The target was a DUF7684 domain-containing protein from Pseudomonadota.

Target sequence: MPNPAEYLHLRPESPLPPVTAQAPYRAVAVIDAEVSWSWQVELSNWLVRSGCLYMMAWGLNCSSWDDSVDVANIEQFEPANIPEDKFVMTTWHADKPLSEAFWFSKNCASHPVVKLDRIVVIHIAAEAREKELLTAYREA

Starting minibinder: NKRSEEAYEKLSASNVVSVKALVFGDYFFTVYETESGSVFVEAAHKIPGIPPVWAELEDLYEVALELGYSEEEAKEIVKQVKELLKQ

The two are predicted to dock like this:
Amino acid sequence: MPNPAEYLHLRPESPLPPVTAQAPYRAVAVIDAEVSWSWQVELSNWLVRSGCLYMMAWGLNCSSWDDSVDVANIEQFEPANIPEDKFVMTTWHADKPLSEAFWFSKNCASHPVVKLDRIVVIHIAAEAREKELLTAYREA
Amino acid sequence: NKRSEEAYEKLSASNVVSVKALVFGDYFFTVYETESGSVFVEAAHKIPGIPPVWAELEDLYEVALELGYSEEEAKEIVKQVKELLKQ
Repeated sequence: MPNPAEYLHLRPESPLPPVTAQAPYRAVAVIDAEVSWSWQVELSNWLVRSGCLYMMAWGLNCSSWDDSVDVANIEQFEPANIPEDKFVMTTWHADKPLSEAFWFSKNCASHPVVKLDRIVVIHIAAEAREKELLTAYREA
Repeated sequence: NKRSEEAYEKLSASNVVSVKALVFGDYFFTVYETESGSVFVEAAHKIPGIPPVWAELEDLYEVALELGYSEEEAKEIVKQVKELLKQ
């Protein structure tokens, strides 16, 4: 059986959880709501600081989330000198069903130098949909 | 670019059974092996924001040349990918 995904619901514009030392992880960002740019930048920095090494964006303006996480990774280091074990892989999954992003996260999203055993569904939305999304993740 | 999109589309329609990776120069190369035996390679630049390039294994030499590798380097990349597949 695949490892169960963790679930984190984040309401747009709300305070982010504190950053704690945790094992590195893969994230599927399910963008169900529009957010301000400043909050998107804040969350992108939070992802990088909290140990995300692979971020897969799906939903509203998902390519812009790929860009903002890339910028967050660059801003920690000089662009040509990001350590290989701190490089954040990013993808966006436009014009495809959420099941494709979940499939990708399970089967393809491998970091070239760090083993990523955790996967977190980061659900950006007004309301949580934990059971629905975790069921969709398991069934993809 | 169309070749890259077509390679990804084929991979996404496949059952992936192995994922391995190597580093060569300025790129991470991720090697996907499918249940049917087809092999796909993703080349991701070490500078964030550069779009990755997807290729079928049979196109990898030409793709490596397009990424700016020498003929000798492109041959070595193909060799190392094939060696990964034997592991």

All structures and binding outcomes here were computed, and none was measured.

## Variant 1: A21S

The binder's A21, on strand 1, rested against target P112. With serine there, the variant outperformed the starting design in silico by a wide margin and became the working design. S21 met the same proline, so the contacts did not explain the gain, although serine does add a polar hydroxyl at little cost in space.

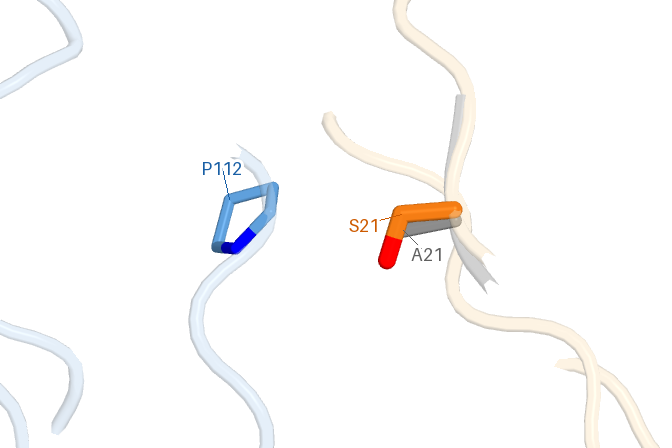
A21S beside target P112, with the old side chain in gray, the new one in orange and the target in blue. Only one of the repeated predictions is pictured each time, with dashes for its possible hydrogen bonds; only those that persist from model to model count as bonds in the text.

## Variant 2: K46I

K46, in a binder loop, formed a salt bridge with target E84. Replacing it with isoleucine made the variant underperform heavily in silico, and lysine stayed. I46 only grazed target F87. The likely cost was the salt bridge, which a short, uncharged side chain cannot make.

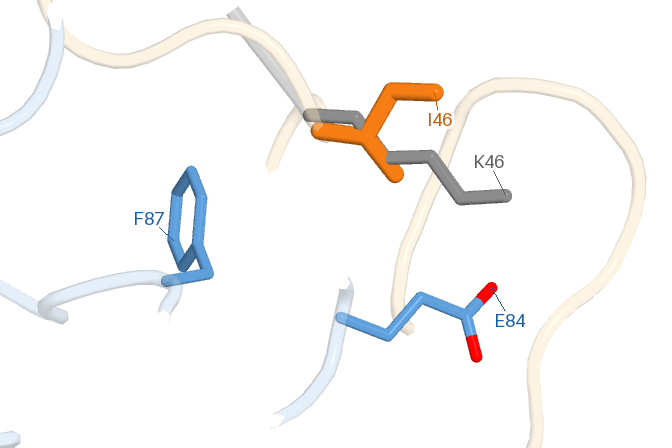
K46I with target E84 and F87.

## Variant 3: L11F

On the binder's first helix, L11 made glancing contact with target W103 and C108. The phenylalanine variant fell far short of the working design in silico and was dropped. No reliable bound arrangement was predicted for it. The larger, rigid ring may have fitted poorly at the edge of the interface.

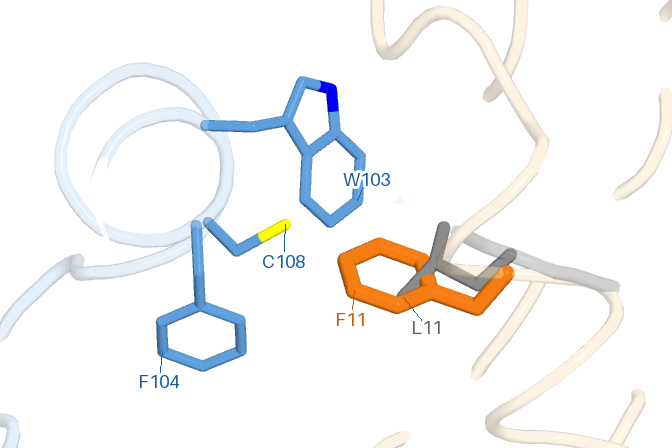
L11F laid onto the working design's pose, with target W103, F104 and C108.

## Variant 4: S21Y+F28K

The binder's S21 touched target P112, while its F28, on strand 2, lay against target E84, F87 and P112. Together the edits underperformed severely in silico, and neither was kept. The binder could no longer be placed with confidence. Tyrosine may have crowded the proline, or lysine may have suited the largely nonpolar patch poorly, but the two effects could not be separated.

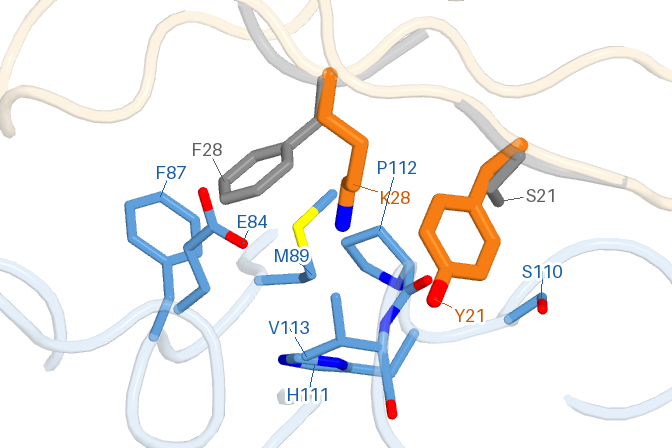
S21Y+F28K laid onto the working design's pose, with target residues including E84, F87 and P112.

## Variant 5: S12Y

S12, on the binder's first helix, sat against target W103. Tyrosine at this position outperformed serine in silico, so S12Y joined A21S in the working design. Y12 kept the contact with W103 and also reached target E100. Its ring probably covered more of this face of the target helix than serine could.

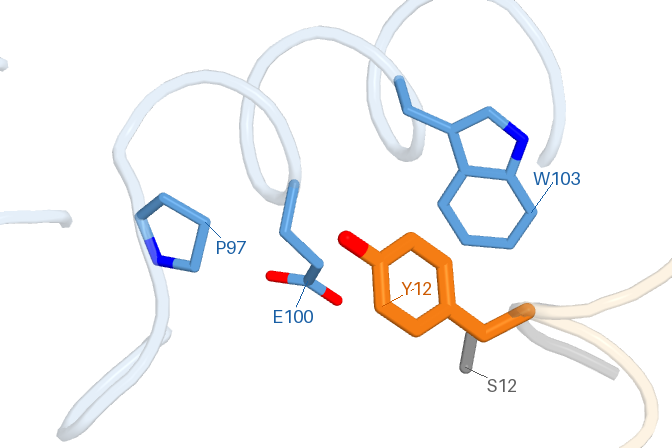
S12Y with target P97, E100 and W103.

## Variant 6: W54F

The binder's W54, on strand 4, leaned on target F104. In silico, the phenylalanine variant greatly underperformed the working design, which retained tryptophan. F54 was left only brushing F104. Being aromatic was apparently not enough, and the contact seemed to need the reach and breadth of the indole.

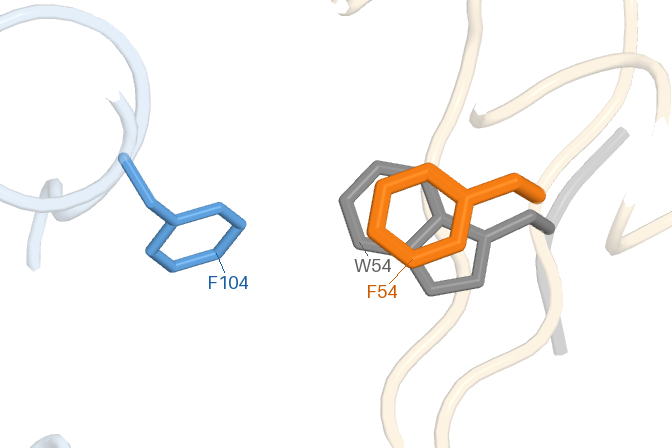
W54F beside target F104.

## Variant 7: V41I+W54M

These edits changed the binder's V41, a strand 3 residue with no consistent target contact, and its W54, the partner of target F104. The pair underperformed by a large margin in silico and was set aside. The prediction gave no dependable complex. Loss of the indole was a plausible cause, given W54F, although V41I was never tested alone and may have contributed.

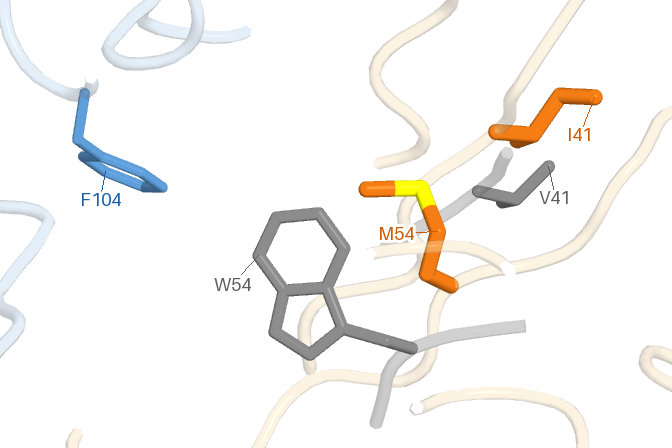
V41I+W54M with target F104.

## Variant 8: Y8I

Y8, on the binder's first helix, hydrogen-bonded to target E100 and lay against target F104. Isoleucine underperformed it sharply in silico, leaving the working design unchanged. The variant's position on the target was uncertain. Isoleucine is hydrophobic but has neither a ring nor a hydroxyl, so it probably could not fill both of tyrosine's roles.

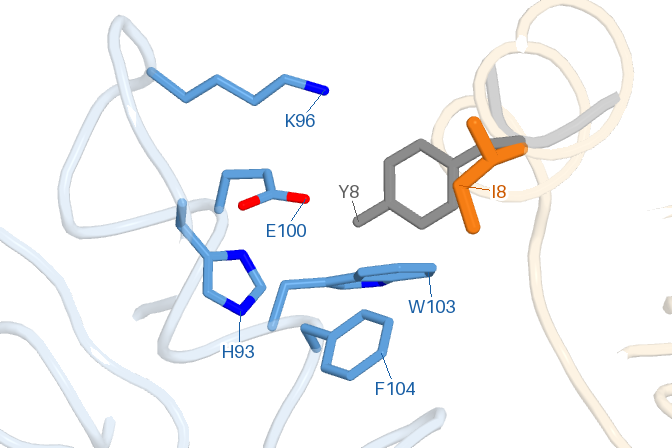
Y8I with target H93, K96, E100, W103 and F104.

## Variant 9: Q80R

Q80, on the binder's third helix, had no lasting contact with the target. The arginine variant performed about level with the working design in silico and was not adopted. R80 did not engage the target either, so the added charge was probably too remote to matter.

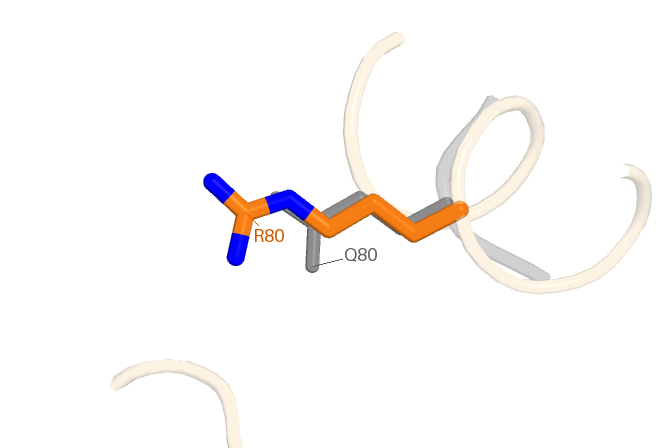
Q80R, with no target residue near enough to be drawn.

## Variant 10: Y8E

This edit put glutamate in place of the binder's Y8, which bonded to target E100 and touched target F104. The result greatly underperformed in silico, and tyrosine was retained. No trustworthy placement emerged. As with isoleucine, losing the phenol ring was the likely problem, perhaps compounded here by a negative charge near E100.

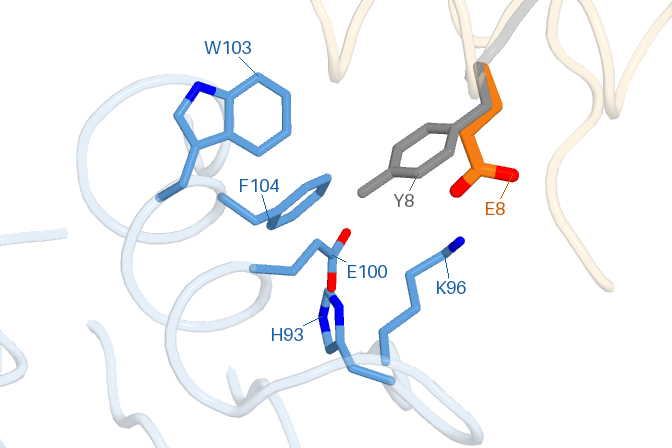
Y8E laid onto the working design's pose, with target H93, K96, E100, W103 and F104.

## Variant 11: D26G+E42M

The binder's D26 lay in a loop without a regular target partner, and its E42, on strand 3, skimmed target Y54 and M89. This variant outperformed the working design in silico, and both edits were carried forward alongside A21S and S12Y.

G26 still had no partner, and M42 touched the same residues just as lightly. Elsewhere, the binder's Y8 gained contact with target W103. Methionine may have suited its largely nonpolar neighbors better than a carboxylate, and glycine may have eased the loop's turn. Both edits also removed negative charge, and neither could be credited alone.

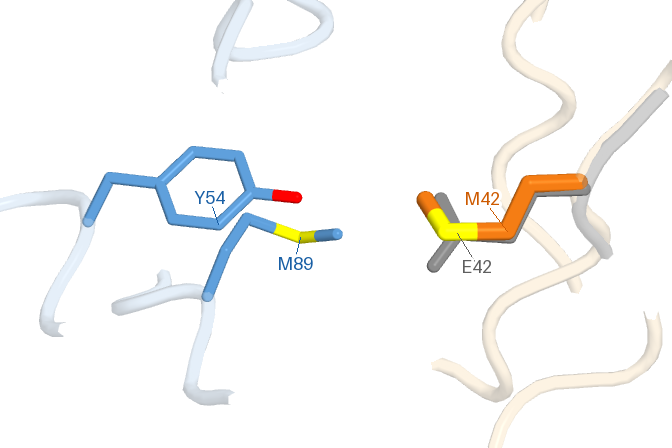
E42M with target Y54 and M89.

## Variant 12: K46R+P48I

Within one binder loop, K46 paired with target E84, and P48 nestled among target D70, I74, I82 and F87. The double edit underperformed markedly in silico and was discarded.

R46 preserved the salt bridge and also lay along E84, but I48 made no stable target contact. The backbone hydrogen bond from binder G49 to target D70 disappeared, as did a contact between binder V16 and target N107, while binder Y8 gained packing against target E100. This pattern suggested that proline had held the loop in a shape that fitted the target, although P48I was not isolated.

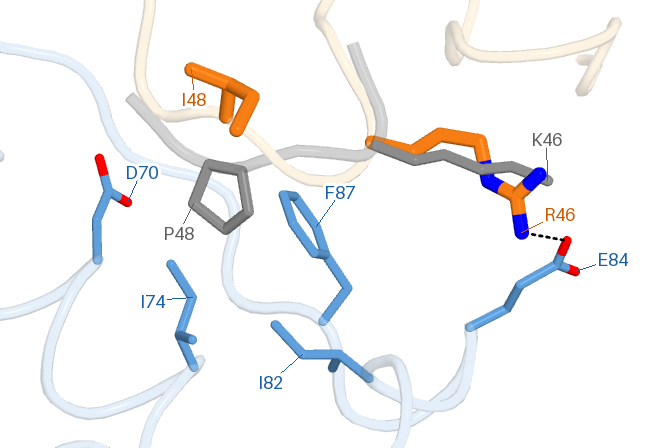
K46R+P48I with target D70, I74, I82, E84 and F87.

## Variant 13: F28N

From strand 2, the binder's F28 spanned target E84, F87 and P112. With asparagine there, the variant underperformed by a wide margin in silico and was not kept. N28 held on to P112 alone. A short, polar amide was probably unable to cover the surface that the ring had occupied.

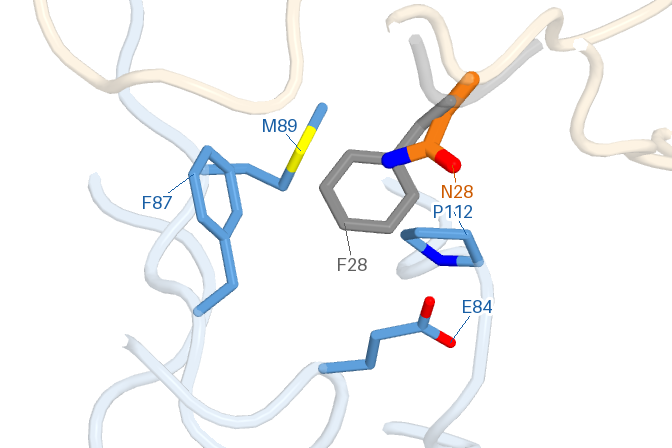
F28N with target E84, F87, M89 and P112.

## Variant 14: F28M

Methionine next replaced the binder's F28 at the same site, against target E84, F87 and P112. It underperformed phenylalanine in silico, though less severely than asparagine had, and F28 remained. M28 reached F87 and P112 but lost E84. The comparison suggested that a long nonpolar side chain supplied part of what the site needed, and a broad ring supplied more.

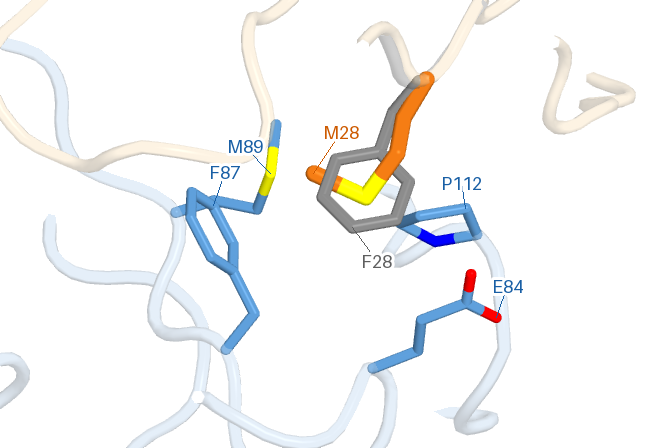
F28M with target E84, F87, M89 and P112.

## Variant 15: V23I

V23, on the binder's first strand, lay just within reach of target E84. Isoleucine roughly matched valine in silico, so the working design stayed as it was. I23 made faint contact with E84 and also with target V113, apparently too little for the extra carbon to make a difference.

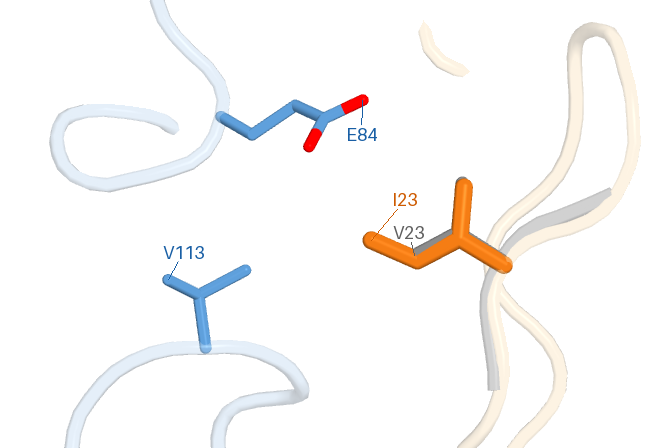
V23I with target E84 and V113.

## Variant 16: Y8H

In the working design, the binder's Y8 hydrogen-bonded to target E100 and rested on target W103 and F104. The histidine variant underperformed heavily in silico and was rejected. H8 kept only a slight contact with F104, and binder V16 lost touch with target N107. Although aromatic and able to form hydrogen bonds, histidine was probably too short to stand in for tyrosine.

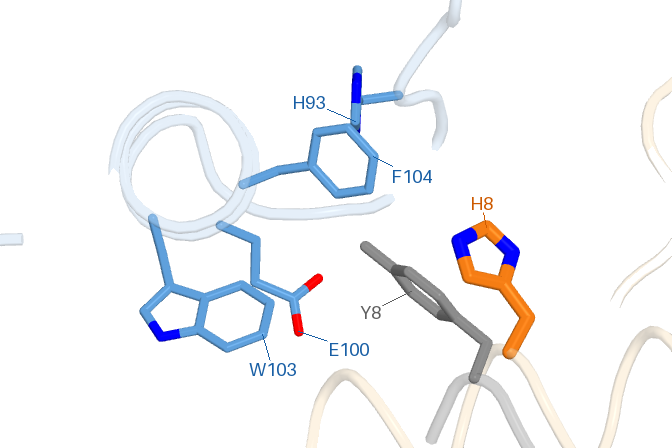
Y8H with target H93, E100, W103 and F104.

## The resulting design

The best design carried S12Y+A21S+D26G+E42M and far outperformed the starting minibinder in silico.

Final sequence: NKRSEEAYEKLYASNVVSVKSLVFGGYFFTVYETESGSVFVMAAHKIPGIPPVWAELEDLYEVALELGYSEEEAKEIVKQVKELLKQ

Its interface was predicted with confidence. Beyond the contacts gained by the binder's Y8 and Y12, it differed from the start at unedited positions too: binder E9 formed a salt bridge with target K96, and binder V16 rested on target N107.

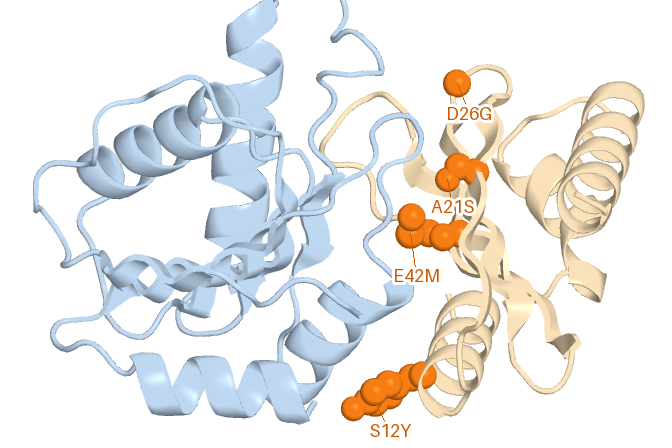
The final complex, with the target in pale blue, the binder in pale orange and the side chains changed from the start as orange spheres.

## What the predictions favored

Against the target helix bearing E100, W103 and F104, the predictions favored large aromatic side chains. Binder position 8 did best with tyrosine, which combined ring packing with a hydrogen bond, and isoleucine, glutamate and histidine were all costly there. Tyrosine was also preferred to serine at position 12, and tryptophan to phenylalanine at 54. Binder Y32 touched target C108 and hydrogen-bonded to its backbone, and binder V19 met target S110, but neither was varied.

Around target E84, F87 and P112, the preferred binder residues were phenylalanine at 28, serine at 21 and a positively charged lysine at 46. The binder's P48 and G49 extended the interface toward target D70, with the case for proline resting on a paired edit. Binder G26 and M42 were likewise supported only as a pair, and the edits at 23 and 80 made little difference.

For predicted binding, the changes to avoid were shrinking the binder's aromatics at 8, 28 or 54, removing the charge at 46 and putting phenylalanine at 11. With less certainty, the same held for replacing P48 or placing a bulky residue at 21.